Engineer: The target is a dinitrogenase iron-molybdenum cofactor biosynthesis domain-containing protein from Desulfuromonadales: MLIAVATSSGQEVDLHFGKTSIFTLFDVTEQSVCRLNEVEVAQYCTSDPNHTEHEQRFSAIAKCLDGCRAVVCVQIGDLPRMSLAEAGIQAFTAQGPVEDALHNAFVLLSAGGC

The starting design is a 91-residue minibinder: GRRRLRRRYRRAARRIRRRFRRLRRRYSGRSARFARRLRRLYAFALSQFRQRFVNMLEDDDDELDVDAAERMIRRQARQVIRSLTAFAQSQ

A model of the two together, with the target as the first chain:
């Protein structure tokens, strides 16, 4: 399954969903975690005091994450988490090794599917 | 509103912890690797549950629907419990 991670290095989960301009994609199976590619995105959270364009910024991010089952990041607000869920993408928060977070996310996605 | 949701969250967190302890006991004859994996999965799942609750309370609008939030807390707890149980059974 495809899982996107907000990571600066590909090794540690260290970026916030709303503040990252990049996601690294991984192919995750029961036995393996395989790094694929990075995708560039417009930041969901900007310094623009008028966040009325959240739907447009989210839509752009969702297109870049098409086919992903989940996103892993350090932090994510309730609004973007709900928007991801509507697109069929589950959000997880974690800090630390990407491989550990992906193994745990895989288990939760495989058993429950929400 | 927030006091009621905190009580619901604490109750749900206790249910999740109880399930983890029950699974640990039921499968105590398995390997140390299994015990470590179950513990780490439990910690990860509980962390997700807690963070979603914190985010729910940090909503910038006081128009939070307390009844819907309570239903969501219960649903999420059931999902965690189901995931922990399925993981243990699949090993």
């Amino acid at each position: 399954m495809l899982i996107a991670v907000a990571t600066s290095s590909g090794q540690e989960v260290d970026l916030h969903f709303g503040k990252t301009s990049i996601f690294t994609l991984f192919d995750v199976t029961e036995q393996s975690v395989c790094r694929l590619n990075e995708v560039e995105v417009a930041q969901y959270c900007t310094s623009d005091p008028n966040h009325t364009e959240h739907e447009q910024r989210f839509s752009a991010i969702a297109k870049c994450l098409d086919g992903c089952r989940a996103v892993v990041c350090v932090q994510i607000g309730d609004l973007p988490r709900m928007s991801l869920a509507e697109a069929g993408i589950q959000a997880f928060t974690a800090q630390g090794p990407v491989e550990d977070a992906l193994h745990n996310a895989f288990v939760l996605l495989s058993a429950g599917g929400c | 509103g927030r006091r009621r949701l905190r009580r619901r969250y604490r109750r749900a967190a206790r249910r999740i912890r109880r399930r983890f302890r029950r699974l640990r006991r039921r499968y105590s004859g398995r390997s140390a690797r299994f015990a470590r994996r179950l513990r780490r999965l439990y910690a990860f799942a509980l962390s997700q549950f807690r963070q979603r609750f914190v985010n729910m309370l940090e909503d910038d609008d006081d128009e939070l629907d307390v009844d819907a939030a309570e239903r969501m807390i219960r649903r999420q707890a059931r999902q965690v419990i189901r995931s922990l149980t399925a993981f243990a059974q699949s090993q």

How does it sit?

Analyst: Every structure and binding effect here is computed, not measured. The binder's second helix supplies most contacts. Its Phe44 lies against target Phe92, Ala101, Asn104, Ala105 and Leu108, flanked by binder Leu41 and Ala45, while its Gln48 hydrogen-bonds to Thr93 on a target strand. From the third helix, Ser83 and Phe87 meet target Leu108 and Val107, respectively.

Engineer: What is the expected outcome of F44Y?

Analyst: Binding is likely much impaired. Phe44 nestles between a target strand and helix, but with tyrosine no reliable complex emerges. The added hydroxyl may be hard to accommodate in that largely nonpolar site.

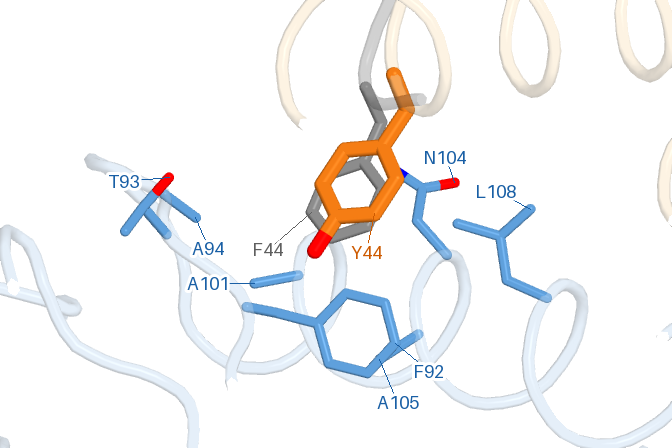
F44Y beside target Phe92, Ala105 and Leu108, with the old side chain gray, the new one orange and target residues blue. The close-ups each come from a single predicted structure, whose polar contacts are dashed; a bond that most other predictions lack is treated as absent in the text.

Engineer: Does N55H/S83N strengthen or weaken the complex?

Analyst: Neither, by prediction, so the parent stays. Binder Asn55 hydrogen-bonds to the backbone of target Ile76, whereas histidine only grazes Asp78. Asn83 keeps serine's contact with target Leu108.

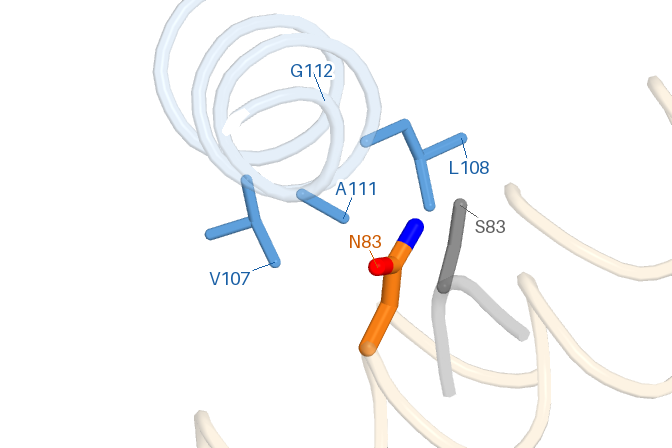
S83N near target Val107, Leu108 and Ala111.

Engineer: Is F44K beneficial, detrimental or neutral?

Analyst: Strongly detrimental in the prediction, with no dependable placement on the target. Lysine probably brings a poorly compensated charge to where the ring lay against target Phe92 and Leu108.

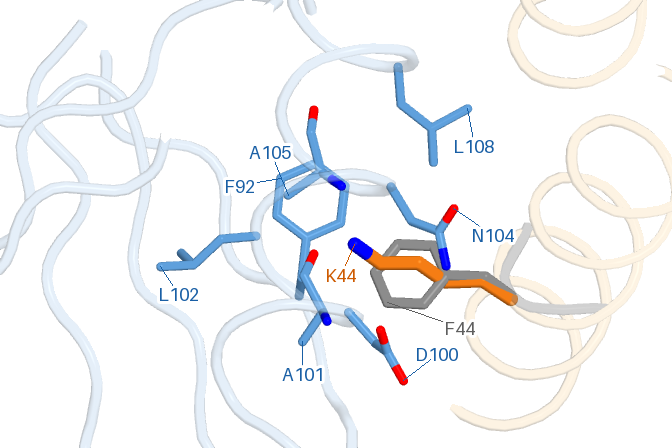
F44K laid onto the parent's pose, near target Phe92, Asn104 and Leu108.

Engineer: S83L: good idea or bad idea for binding?

Analyst: Bad idea; predicted binding drops sharply and the docking becomes uncertain. Leucine's branched end may crowd target Leu108, which serine touches. The similarly sized asparagine was tolerated, so shape may matter as well as bulk.

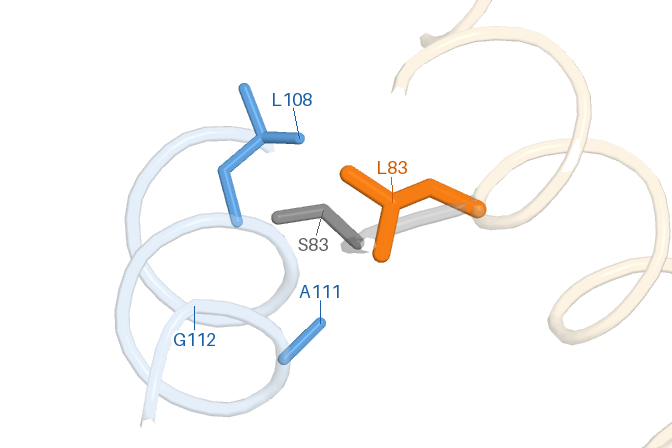
S83L near target Leu108, Ala111 and Gly112.

Engineer: How would F44S/Q79K change the interaction?

Analyst: It would likely weaken it greatly, leaving no trustworthy pose. Binder Gln79 has no lasting target contact, so I suspect the loss of the Phe44 ring, though this mutant doesn't separate the changes.

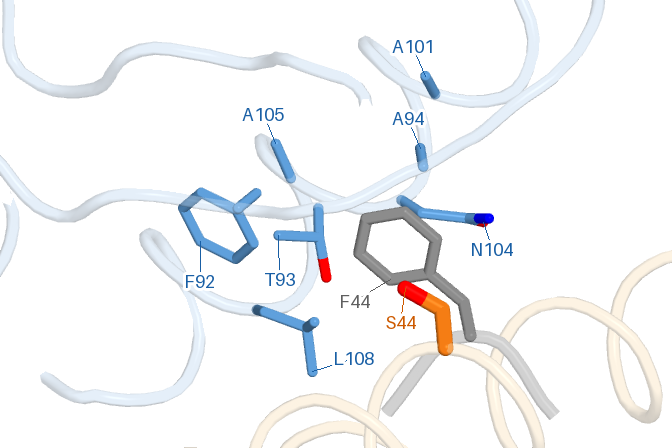
F44S near target Phe92, Ala105 and Leu108.

Engineer: How should R37G/F87L compare with the parent?

Analyst: Likely far worse, without a credible complex. Binder Arg37 only brushes target Val107, while Phe87 rests on it. Glycine could loosen the second helix, or leucine could cover Val107 less well.

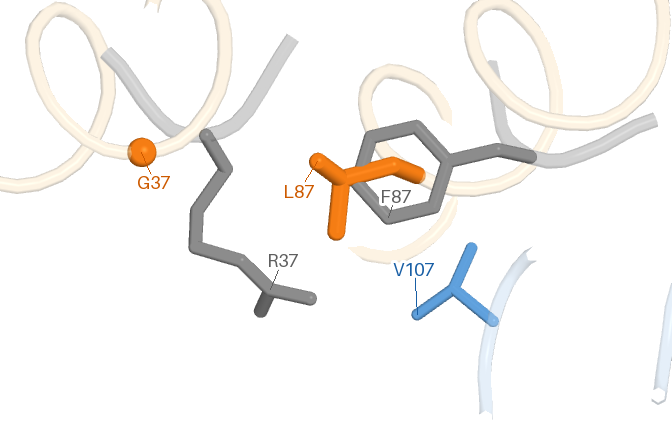
F87L and R37G with target Val107.

Engineer: Does A45N strengthen or weaken the complex?

Analyst: It weakens it markedly in the prediction, and no binding mode is convincing. Binder Ala45 sits against target Leu108, a greasy neighbor that probably suits a methyl group better than a polar amide.

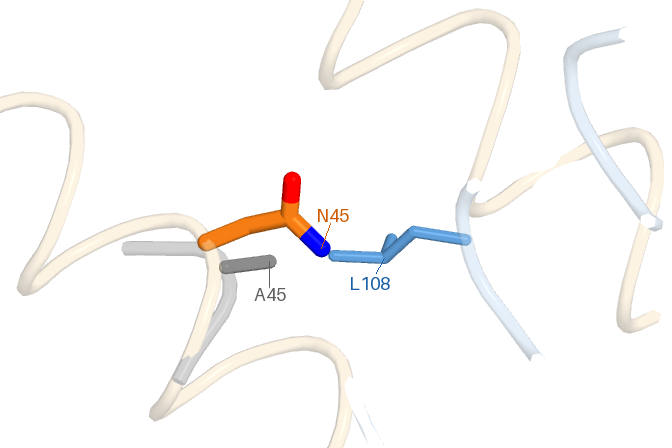
A45N beside target Leu108.

Engineer: Which label fits L41F/R52K?

Analyst: Detrimental, with a large predicted loss. Binder Phe41 touches target Asn104, Val107 and Leu108, just as leucine does. Lys52 leaves Arg52's like-charged neighbor, target Arg81, and skims Gln90, while binder Gln79 reaches Gly112. These contacts don't explain the drop.

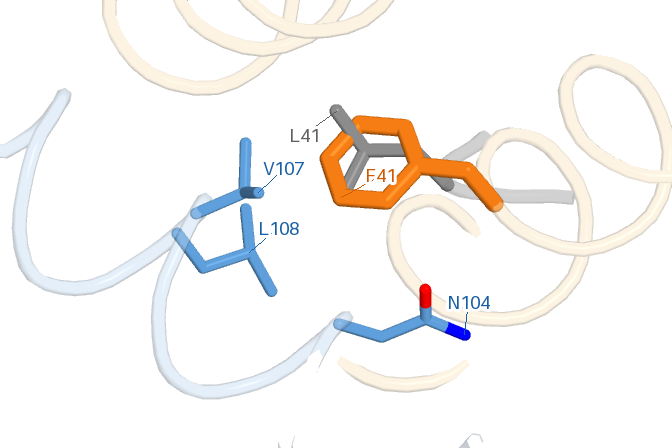
L41F against target Asn104, Val107 and Leu108.

Engineer: Is Q48R a good idea or a bad one?

Analyst: A bad one; expected binding falls steeply and the pose is unresolved. Binder Gln48 lies on target Phe92 and hydrogen-bonds to both the backbone and side chain of Thr93. Arginine may forfeit that fit and bring positive charge toward target Arg81.

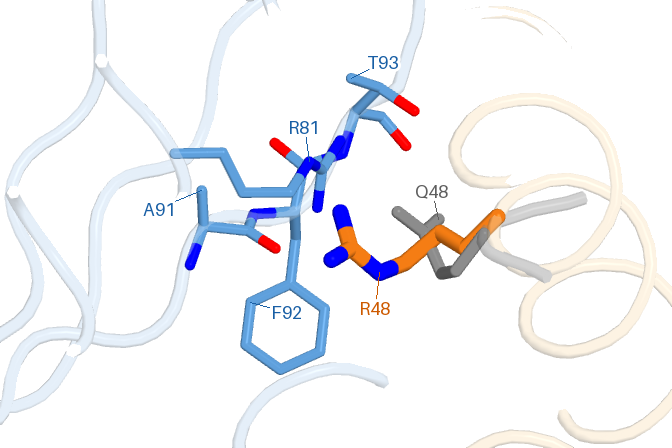
Q48R laid onto the parent's pose, near target Arg81, Phe92 and Thr93.

Engineer: What would S83A do to the interaction?

Analyst: It would likely strengthen it, and this mutant becomes the parent. Alanine keeps the contact with target Leu108. Plausibly it helps by shedding a hydroxyl beside a nonpolar surface and favoring the helix, without adding bulk.

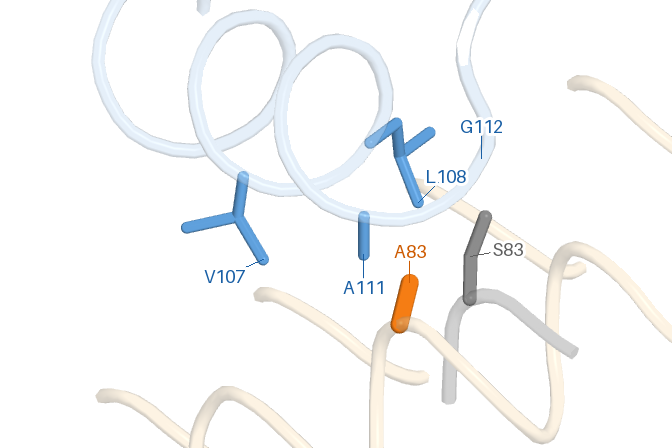
S83A near target Val107, Leu108 and Ala111.

Engineer: What is expected of Q48Y/R52Y?

Analyst: Binding is likely much impaired. Binder Tyr48 keeps target Phe92 and adds Gln90, but loses the hydrogen bond to Thr93's backbone. Tyr52 leaves target Arg81 and finds no regular partner. Binder Arg37 gains target His103, and binder Asp59 moves away from Asp78. The contacts don't show which change is responsible.

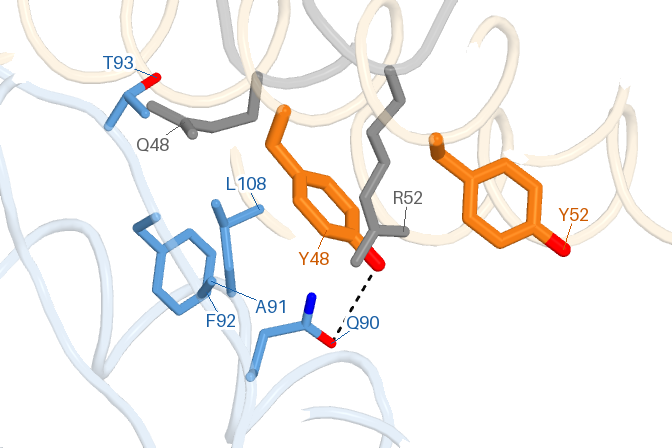
Q48Y and R52Y with target Gln90, Phe92 and Thr93.

Engineer: Does Q48Y/E58R strengthen or weaken the complex?

Analyst: It strengthens it in the prediction, and both changes carry forward. Binder Glu58 sits near the like-charged target Asp78; arginine turns that into a salt bridge. Tyr48 trades the Thr93 hydrogen bond for packing across target Gln90, Phe92 and Leu108.

Elsewhere, binder Gln79 gains target Leu108 and Ala111, Leu41 and Phe87 let go of Val107, and Asp59 leaves Asp78. Neither change is isolated, but Tyr48 appears in both this mutant and the last, so its company evidently matters.

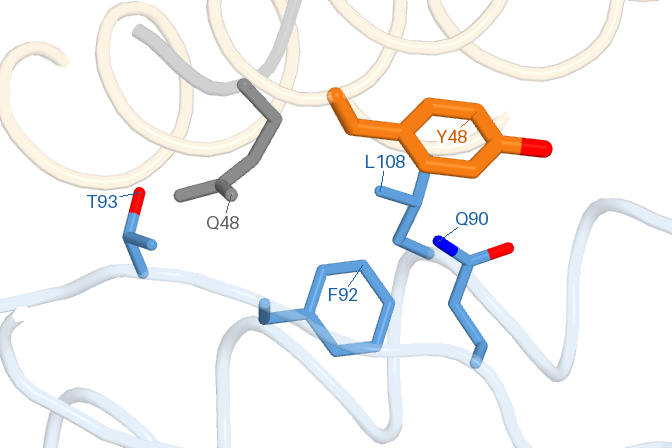
Q48Y near target Gln90, Phe92, Thr93 and Leu108.

Engineer: How would you label R40S/A77G?

Analyst: Beneficial, by prediction, making this the new parent. Binder position 40 exchanges a salt bridge with target Asp100 for a hydrogen bond to Asn104. Binder Arg37 also bonds to Asn104, and Leu41 regains Val107. The shorter serine may let the helix settle better, though Gly77 could contribute despite position 77 having no consistent target contact.

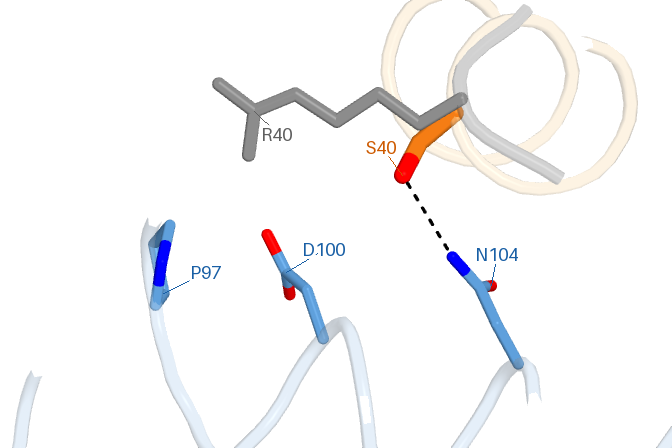
R40S near target Pro97, Asp100 and Asn104.

Engineer: F44D/R82K: good or bad for binding?

Analyst: Bad; modelled binding drops a long way. Binder Asp44 hydrogen-bonds to target Asn104 but abandons Phe92, Ala94, Ala105 and Leu108. Lys82 loses arginine's packing and backbone hydrogen bond at target Ala111, and binder Gln79 and Ala83 come off Leu108. Both helices seem to lose their grip.

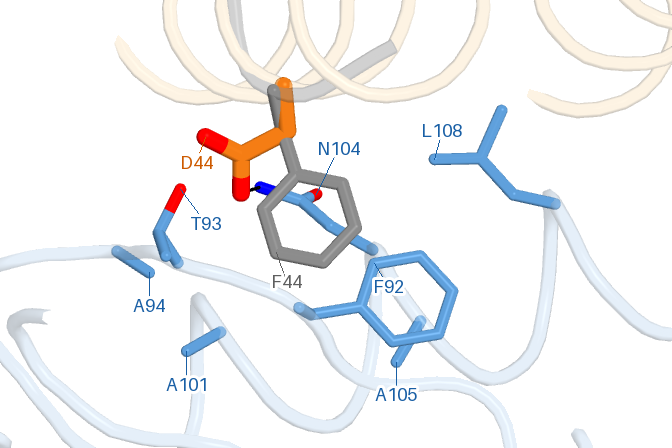
F44D near target Phe92, Asn104 and Leu108.

Engineer: How would G29R/D60L change the interaction?

Analyst: It likely wouldn't, and the parent stays. Both positions lie in binder loops, with no persistent target contact before or after.

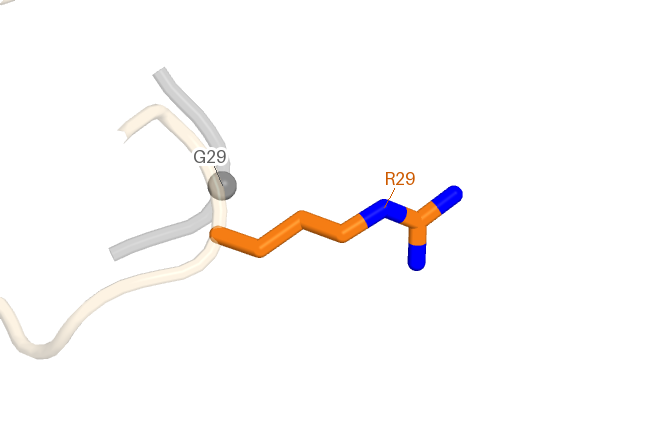
G29R, with no target residue close enough to draw.

Engineer: How should A45V/Y48H compare with the parent?

Analyst: Likely comparable, so it isn't kept. Binder Val45 still touches target Leu108, and His48 covers Gln90, Phe92 and Leu108 as tyrosine does, although binder Phe44 slips off Leu108. A modest nonpolar side chain and a different ring appear acceptable together.

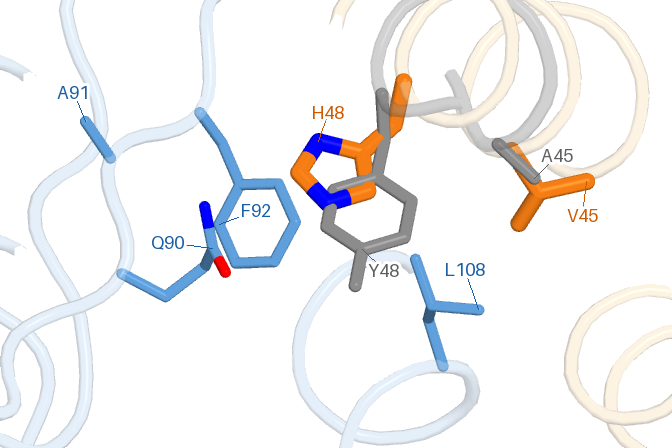
Y48H and A45V near target Gln90, Phe92 and Leu108.

Engineer: Does R37T/F44V strengthen or weaken the complex?

Analyst: It is predicted to weaken it severely, with no reliable docking. In this parent, binder Arg37 forms a salt bridge with target Asp100 and a hydrogen bond with Asn104. Threonine is probably too short to keep both, and valine too small to replace the Phe44 ring.

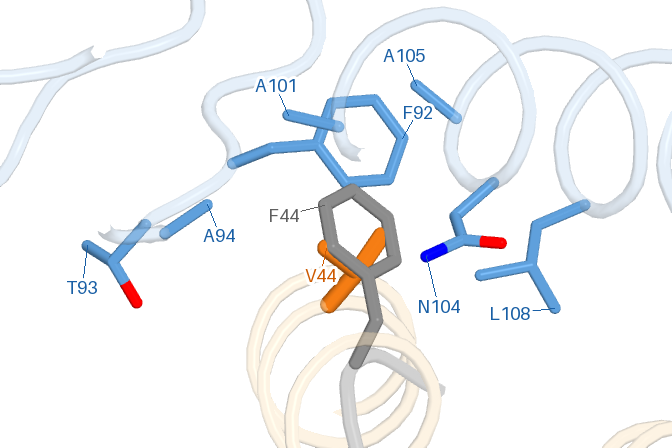
F44V near target Phe92, Ala94 and Leu108.

Engineer: And your label for R37T/F44Q?

Analyst: Strongly detrimental by prediction, again without a settled pose. Glutamine is longer than valine but offers a polar amide to target Phe92 and Leu108. Binder Arg37 is also gone, so the blame can't be divided.

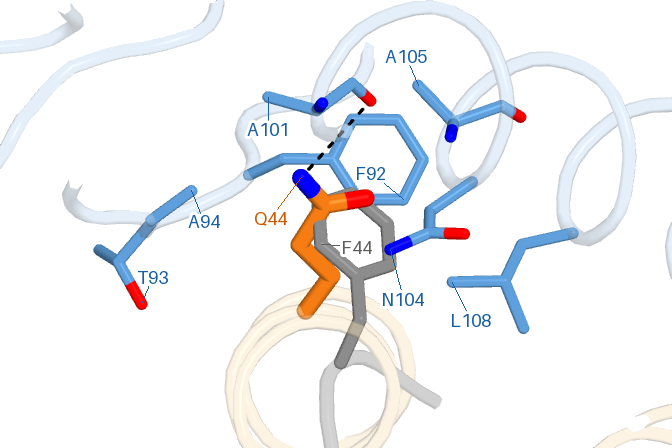
F44Q near target Phe92, Ala105 and Leu108.

Engineer: Which design comes out best?

Analyst: The one carrying R40S/Q48Y/E58R/A77G/S83A. It is predicted to bind far better than the start, with a confidently modelled interface: GRRRLRRRYRRAARRIRRRFRRLRRRYSGRSARFARRLRSLYAFALSYFRQRFVNMLRDDDDELDVDAAERMIRRQGRQVIRALTAFAQSQ

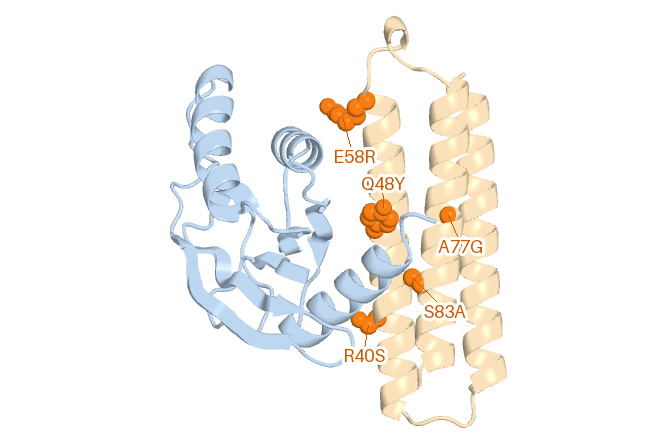
The final complex, with the target pale blue, the binder pale orange and side chains that differ from the start as orange spheres.

Engineer: So what does this target want from a binder?

Analyst: The predictions favor a nonpolar center around target Phe92, Val107 and Leu108. On the binder, that means phenylalanine at 44, leucine at 41, alanine or perhaps valine at 45, alanine at 83, and a ring such as tyrosine at 48.

Around that center, the favored design matches polar partners. Its Arg36 and Arg37 pair with target Asp100, and Arg58 with Asp78. Arg37 and Ser40 hydrogen-bond to target Asn104, Arg52 to Gln90, and Gln79 and Arg82 to the backbone of Leu108 and Ala111, respectively. None of these is tested alone.

The predictions argue against replacing Phe44, even with tyrosine, and against asparagine at 45, arginine at 48 or leucine at 83. Mutants that replace Arg37 or Arg52 also fare badly, though always with a second change that could be responsible.